The surface this binder covered was an exposed β-strand edge and a neighbouring, largely hydrophobic patch formed by a helix and further strands. It belonged to holo-[acyl-carrier-protein] synthase from Nostocales, and the binder was a 64-residue minibinder. All structures and effects on binding described here came from computational prediction, and none was measured at the bench.

Target sequence: MFMEDRLCASSSESSIQIKTGIDIVCIKDIQEMIDAPIGVWLTEREWKDTIALAHETHRLQRLAGKFACKEAILKVLESSISETELVDIEVLHNSSGKPIVFLQGSALSYWMKMAAIHLDVSISHEKDFAVAIAVAMCWKDCKI

Starting binder: MKFDNENAYVVVVPFPVPSDDDGFSYIYSVFEMENGIPIGVRFYDDLDEVLEDNKDYPKIIILR

Predicted starting complex, target first:
């Protein structure tokens, strides 16, 4: 019903298009962003997931990865932090360490306006930087 | 948490993608629903992971 109407069922000869976003974050800059981050750019779950790591270096890398991922997703959504709250893009990980993305609130609203099928992300870090890519599959001919 | 709202359920939307071995595999968008309204979406590439992550929901609807 609502979801079927919004997803624009593939009963026609619709084609797939790809939307991408990428962002790179200097890990040292995260130090200035972790003074009271909950409710500003991190959810309570994201913070809990981060502080479970034993080493500060790993915590900073994890946080930089989350921030880069959220920024990359904003580019896929064709949105900005003025239109989509970063807490509405939640980046957690499963037991194997793979990032799992949850979109809610304002982020979900932007996603639902797209003829979107799926979102996938990848996060990597090297000593000084974290990088994230976001890739969405969308129907080319469908609008809401 | 998920037990706190008996009107909560998830809708699993599979999408076929080509596979090397047997033609197709699936990726999944999982919509969190409350009172018929989506309130969130999550993304997976493994149905077992979908089912495990959402096993505490009173209802799981898998489309197509």
């Amino acid at each position: 019903m609502f979801m079927e109407d919004r997803l624009c069922a593939s009963s026609s000869e619709s084609s797939i298009q790809i939307k991408t976003g990428i962002d790179i974050v200097c890990i040292k800059d995260i130090q200035e962003m972790i003074d009271a981050p909950i409710g500003v750019w991190l959810t309570e779950r994201e913070w809990k997931d981060t502080i479970a790591l034993a080493h500060e270096t790993h915590r900073l890398q994890r946080l930089a990865g989350k921030f880069a991922c959220k920024e990359a997703i904003l580019k896929v959504l064709e949105s900005s932090i003025s239109e989509t709250e970063l807490v509405d893009i939640e980046v957690l990980h499963n037991s194997s360490g793979k990032p799992i993305v949850f979109l809610q609130g304002s982020a979900l609203s932007y996603w639902m306006k797209m003829a979107a099928i799926h979102l996938d992300v990848s996060i990597s870090h090297e000593k000084d930087f974290a990088v994230a890519i976001a890739v969405a599959m969308c129907w080319k001919d469908c609008k809401i | 948490m998920k037990f706190d709202n008996e009107n909560a359920y998830v809708v699993v939307v599979p999408f076929p993608v080509p596979s090397d071995d047997d033609g197709f595999s699936y990726i999944y968008s999982v919509f969190e629903m409350e009172n018929g309204i989506p309130i969130g979406v999550r993304f997976y590439d493994d149905l077992d992971e979908v089912l495990e992550d959402n096993k505490d929901y009173p209802k799981i609807i898998i489309l197509r």

In the starting model, the binder's third strand paired with the target's strand edge through backbone hydrogen bonding between binder V41 and target L103. Binder S29 hydrogen-bonded to the backbone of target I117, while binder D45 formed a salt bridge with target K98. Each variant was built on, and compared with, the best design so far, which I call the template.

The first substitution, F15→Q, replaced a phenylalanine on the binder's first strand that lay against target I117, M137 and W139. It was predicted to be deleterious. Glutamine reached only I117, and its polar amide was probably a poor replacement for a ring on this greasy patch.

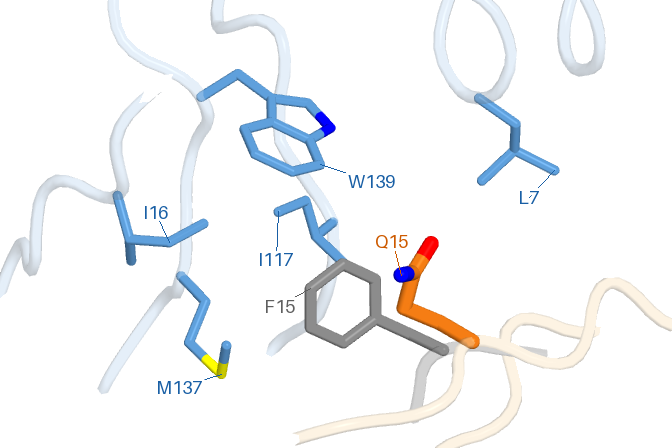
F15→Q near target I117, M137 and W139, with the old side chain in gray, the new one in orange and target residues in blue. Only one of the repeated predictions is pictured each time, with dashes for its possible hydrogen bonds; the text goes by what most predictions agree on, which may be fewer bonds.

On the second strand, I27→V shortened a side chain that rested on target H118. This variant was predicted to bind more tightly and became the template. Valine still met H118, and binder F15 gained a contact with target I16. Removing one carbon may have let the sheet settle more comfortably against the target.

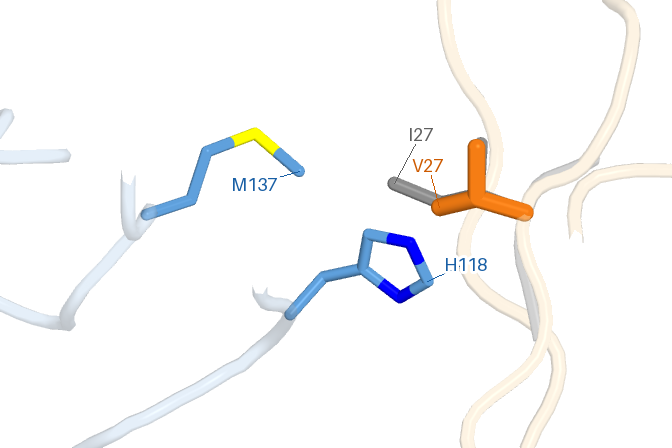
I27→V beside target H118 and M137.

R42→M exchanged a third-strand arginine, which leaned on target F102, for an uncharged residue. The predicted effect was neutral, and the template kept arginine. Methionine also contacted F102, and backbone hydrogen bonding appeared between binder F43 and target V101. Either long side chain could apparently cover the ring, with little need for a charge.

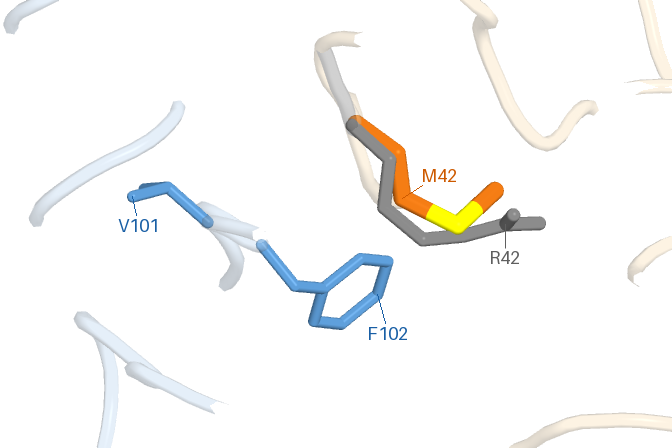
R42→M with target V101 and F102.

Next door, F43→Y added a hydroxyl to a ring nestled among target V101, L103, W111, H118 and L119. The result was expected to be a much weaker binder. The complex could not be modelled reliably, so no new contacts could be read from it. A plausible cause was that this mostly nonpolar pocket offered the hydroxyl neither room nor a hydrogen-bonding partner.

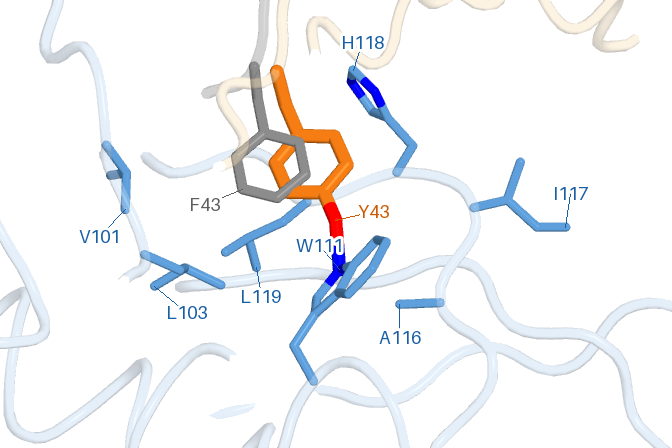
F43→Y among target V101, L103, W111, H118 and L119.

F15→Y made the same chemical change on the first strand, where phenylalanine now touched target I16, I117, M137 and W139. It was predicted to be neutral and was not adopted. Tyrosine retained only I117, as glutamine had, so the contacts did not explain why the two fared differently. Keeping an aromatic ring may have mattered more than its exact partners.

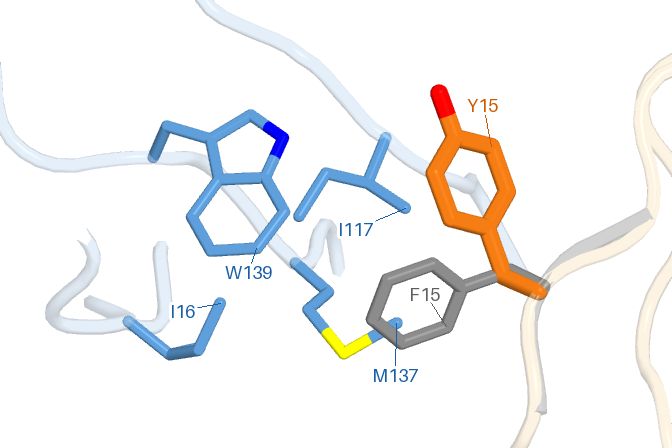
F15→Y against target I16, I117, M137 and W139.

Y28→Q removed a second-strand ring that only grazed target H118. This variant was predicted to bind far more weakly. Glutamine made no consistent contact with the target, and the binder shifted position. Since tyrosine had so little direct contact, it may have served to support the binder's own structure.

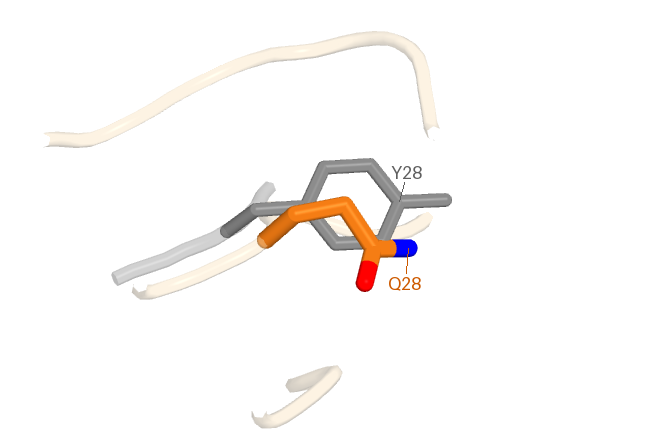
Y28→Q, with the old binder superimposed on the new pose and no target residue near enough to draw.

With F43→E, a carboxylate replaced the ring enclosed by target V101, L103, W111, H118 and L119. The substitution was predicted to be strongly deleterious. No trustworthy binding arrangement emerged. Glutamate would probably have left the pocket underfilled while paying heavily to shed the water around its charge.

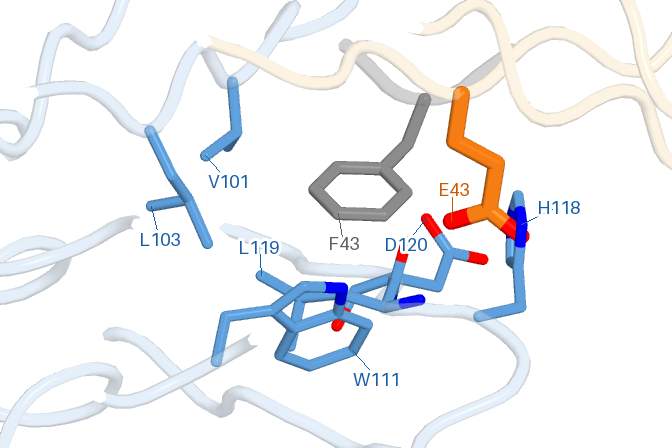
F43→E, with the variant overlaid on the earlier design's pose, near target V101, L103, W111, H118, L119 and D120.

Y28→R put a long, positively charged side chain in place of the tyrosine that skimmed target H118. A far weaker binder was expected. Arginine still brushed H118, but binder E32 lost its contact with target F102, and binder Y44 lost its contact with target I100. These losses elsewhere suggested that the ring helped hold the binding face in shape.

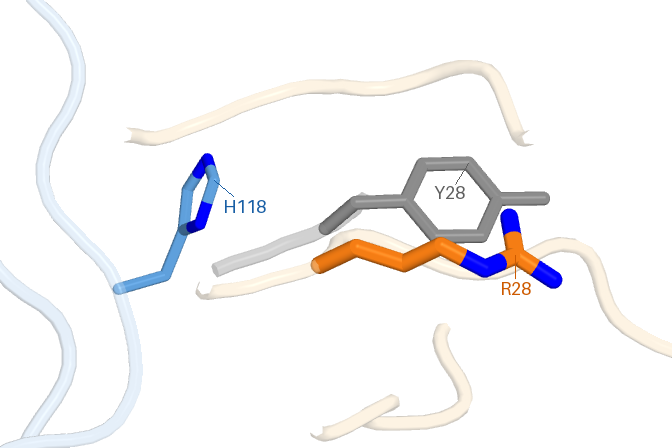
Y28→R next to target H118.

F15→M placed a flexible hydrophobic chain where the ring had covered target I16, I117, M137 and W139. The variant was predicted to bind more weakly. Methionine touched only I117. Set beside the tyrosine result, this suggested that hydrophobicity alone could not stand in for a flat, rigid ring.

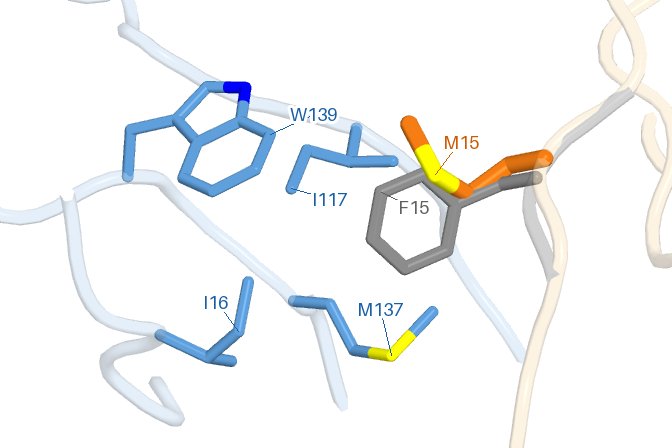
F15→M alongside target I16, I117, M137 and W139.

F15→N swapped the same ring, on the same target patch, for a short amide. This was predicted to be deleterious. Asparagine contacted target I117 and hydrogen-bonded to its backbone; binder F31 picked up target M112, while binder Y44 lost target I100. The new hydrogen bond apparently did not repay the loss of the aromatic side chain.

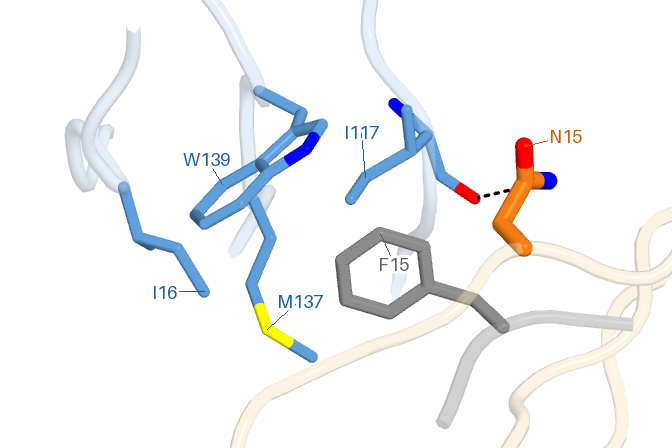
F15→N shown with target I16, I117, M137 and W139.

V27→Q lengthened the residue lying against target H118 and made it polar. The variant was expected to be a much weaker binder. Glutamine still touched H118, so the contacts gave no explanation. Extra length, the cost of partly burying an amide, or the loss of valine's preference for β-strands could each have contributed.

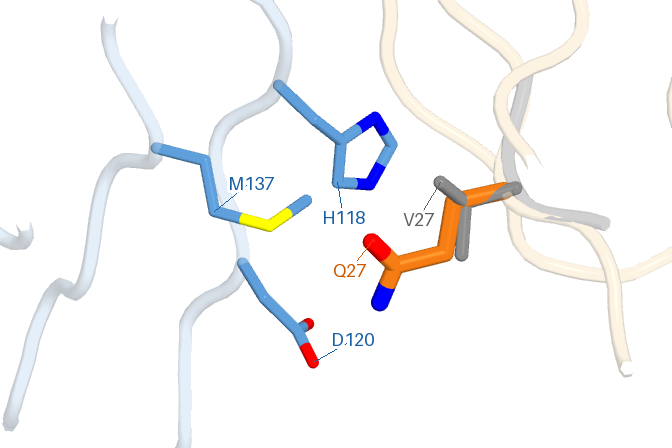
V27→Q near target H118, D120 and M137.

Further along the second strand, F31→Y added a hydroxyl to a ring that contacted target M3. It was predicted to be beneficial, and the new template carried both V27 and Y31. Tyrosine hydrogen-bonded to target W111 and lay against M112 instead of M3. The likely advantage was that this hydroxyl found a partner, tying the ring to the target's helix.

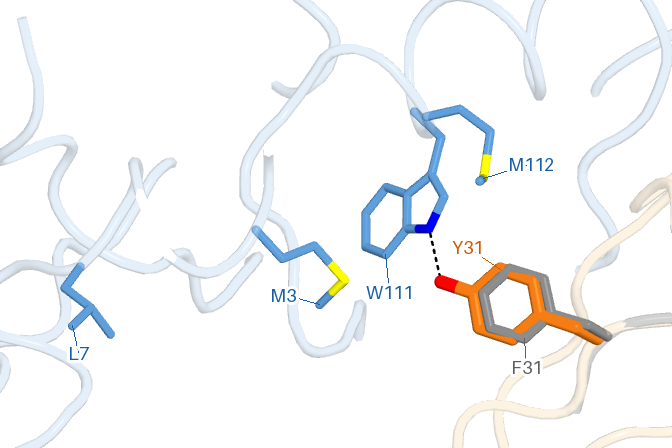
F31→Y with target M3, L7, W111 and M112.

I39→V trimmed a third-strand residue in glancing contact with target L103, Q104, G105 and L108. Predicted binding was essentially unchanged, and isoleucine stayed. Valine brushed the same residues, so the extra carbon probably contributed little there.

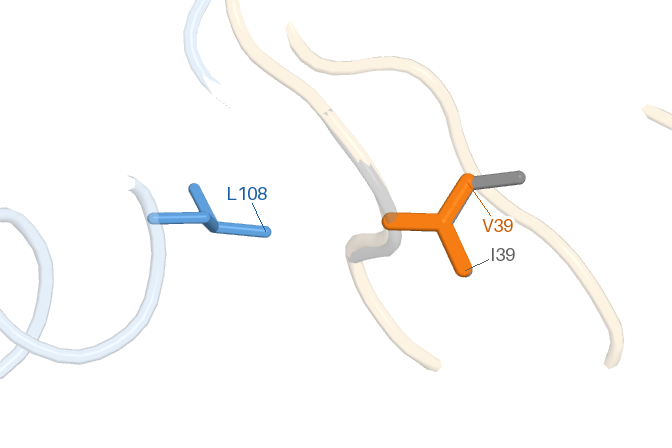
I39→V beside target L108.

V13→E introduced a charge at a first-strand position that had no persistent contact with the target. The substitution was predicted to be neutral and was not carried forward. Glutamate just reached target F2, and binder E49 stopped packing against target N94. The carboxylate presumably stayed exposed enough to remain hydrated.

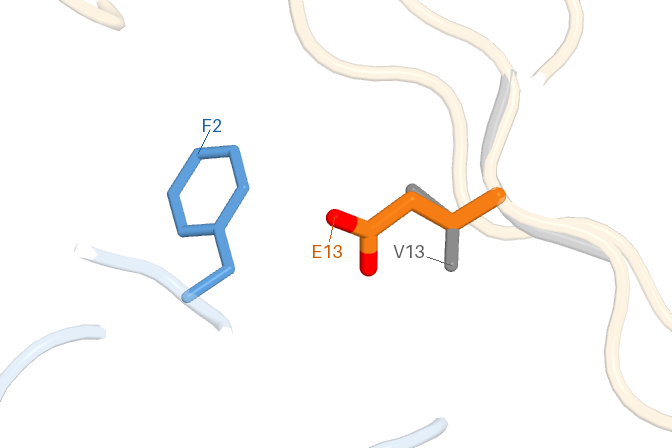
V13→E near target F2.

V27→I restored the original residue in place of the valine on target H118, this time with binder Y31 present. The variant was predicted to bind more weakly, so valine remained. Isoleucine contacted H118 too, leaving no visible change in partners. The same preference in both backgrounds pointed to a snug site better suited to the smaller side chain.

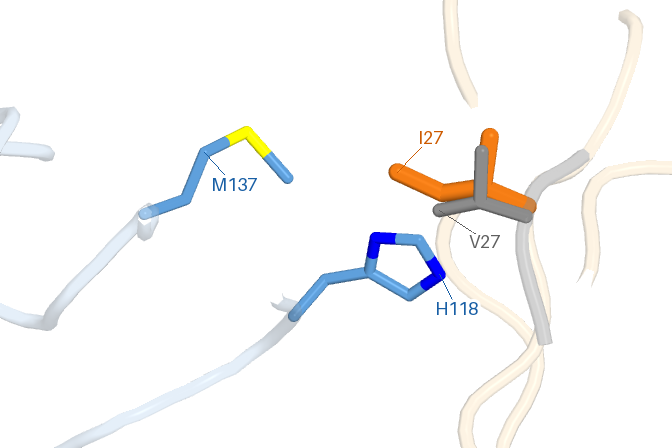
V27→I against target H118 and M137.

Y28→F took the hydroxyl off the tyrosine that lightly touched target H118. The change was predicted to be neutral, and the template kept tyrosine. Phenylalanine made the same marginal contact. Together with the glutamine and arginine variants, this suggested that the ring was the important part and the hydroxyl dispensable.

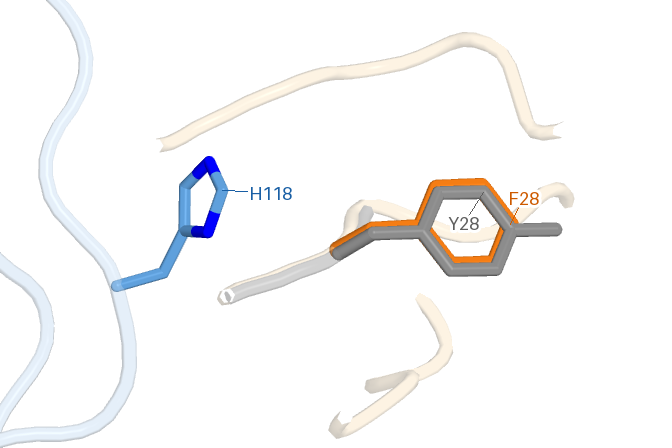
Y28→F alongside target H118.

P38→N replaced a third-strand proline on the fringe of target L108 and M112. The variant was expected to bind about as well as the template and was not adopted. Asparagine sat more firmly against L108, but that contact was perhaps too peripheral to matter.

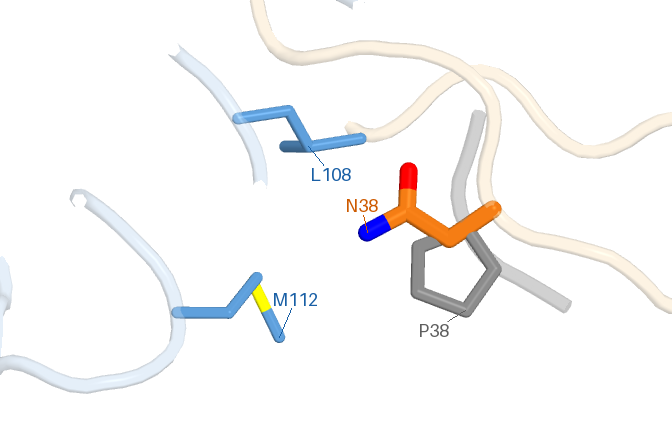
P38→N with target L108 and M112.

The best design overall combined I27→V and F31→Y. It was predicted to bind much more tightly than the starting binder, and its interface was modelled with confidence.

Final binder: MKFDNENAYVVVVPFPVPSDDDGFSYVYSVYEMENGIPIGVRFYDDLDEVLEDNKDYPKIIILR

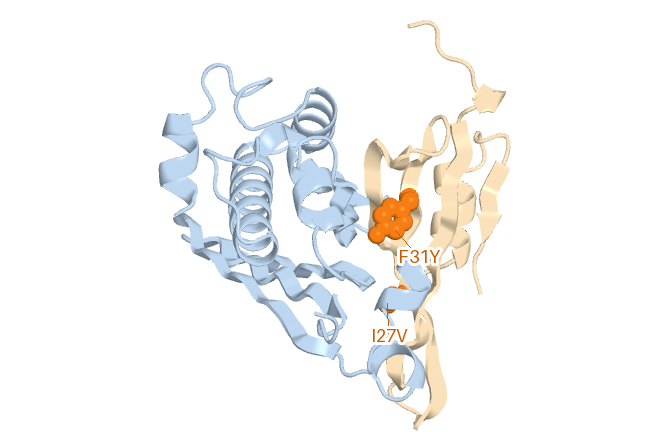
The whole final complex, with the target in pale blue, the binder in pale orange and the side chains changed by I27→V and F31→Y as orange spheres.

For this target, the predictions favored a binder that paired with the exposed strand, binder V41 with target L103 and binder F43 with target V101, and filled the adjacent pocket with phenylalanine at position 43. They also favored an aromatic ring at binder position 15 beside target I117, a small valine at 27 against target H118, and a tyrosine at 31 able to hydrogen-bond to target W111. Binder position 28 called for an aromatic residue despite making little contact. The polar links from binder S29, D45 and E49 to target I117, K98 and N94, respectively, persisted in the final model but were never tested by substitution.

Binder positions 13, 38, 39 and 42 each tolerated the one alternative tried. The changes to avoid, according to the predictions, were a hydroxyl or negative charge at 43, a larger or polar side chain at 27, and loss of the ring at 15 or 28.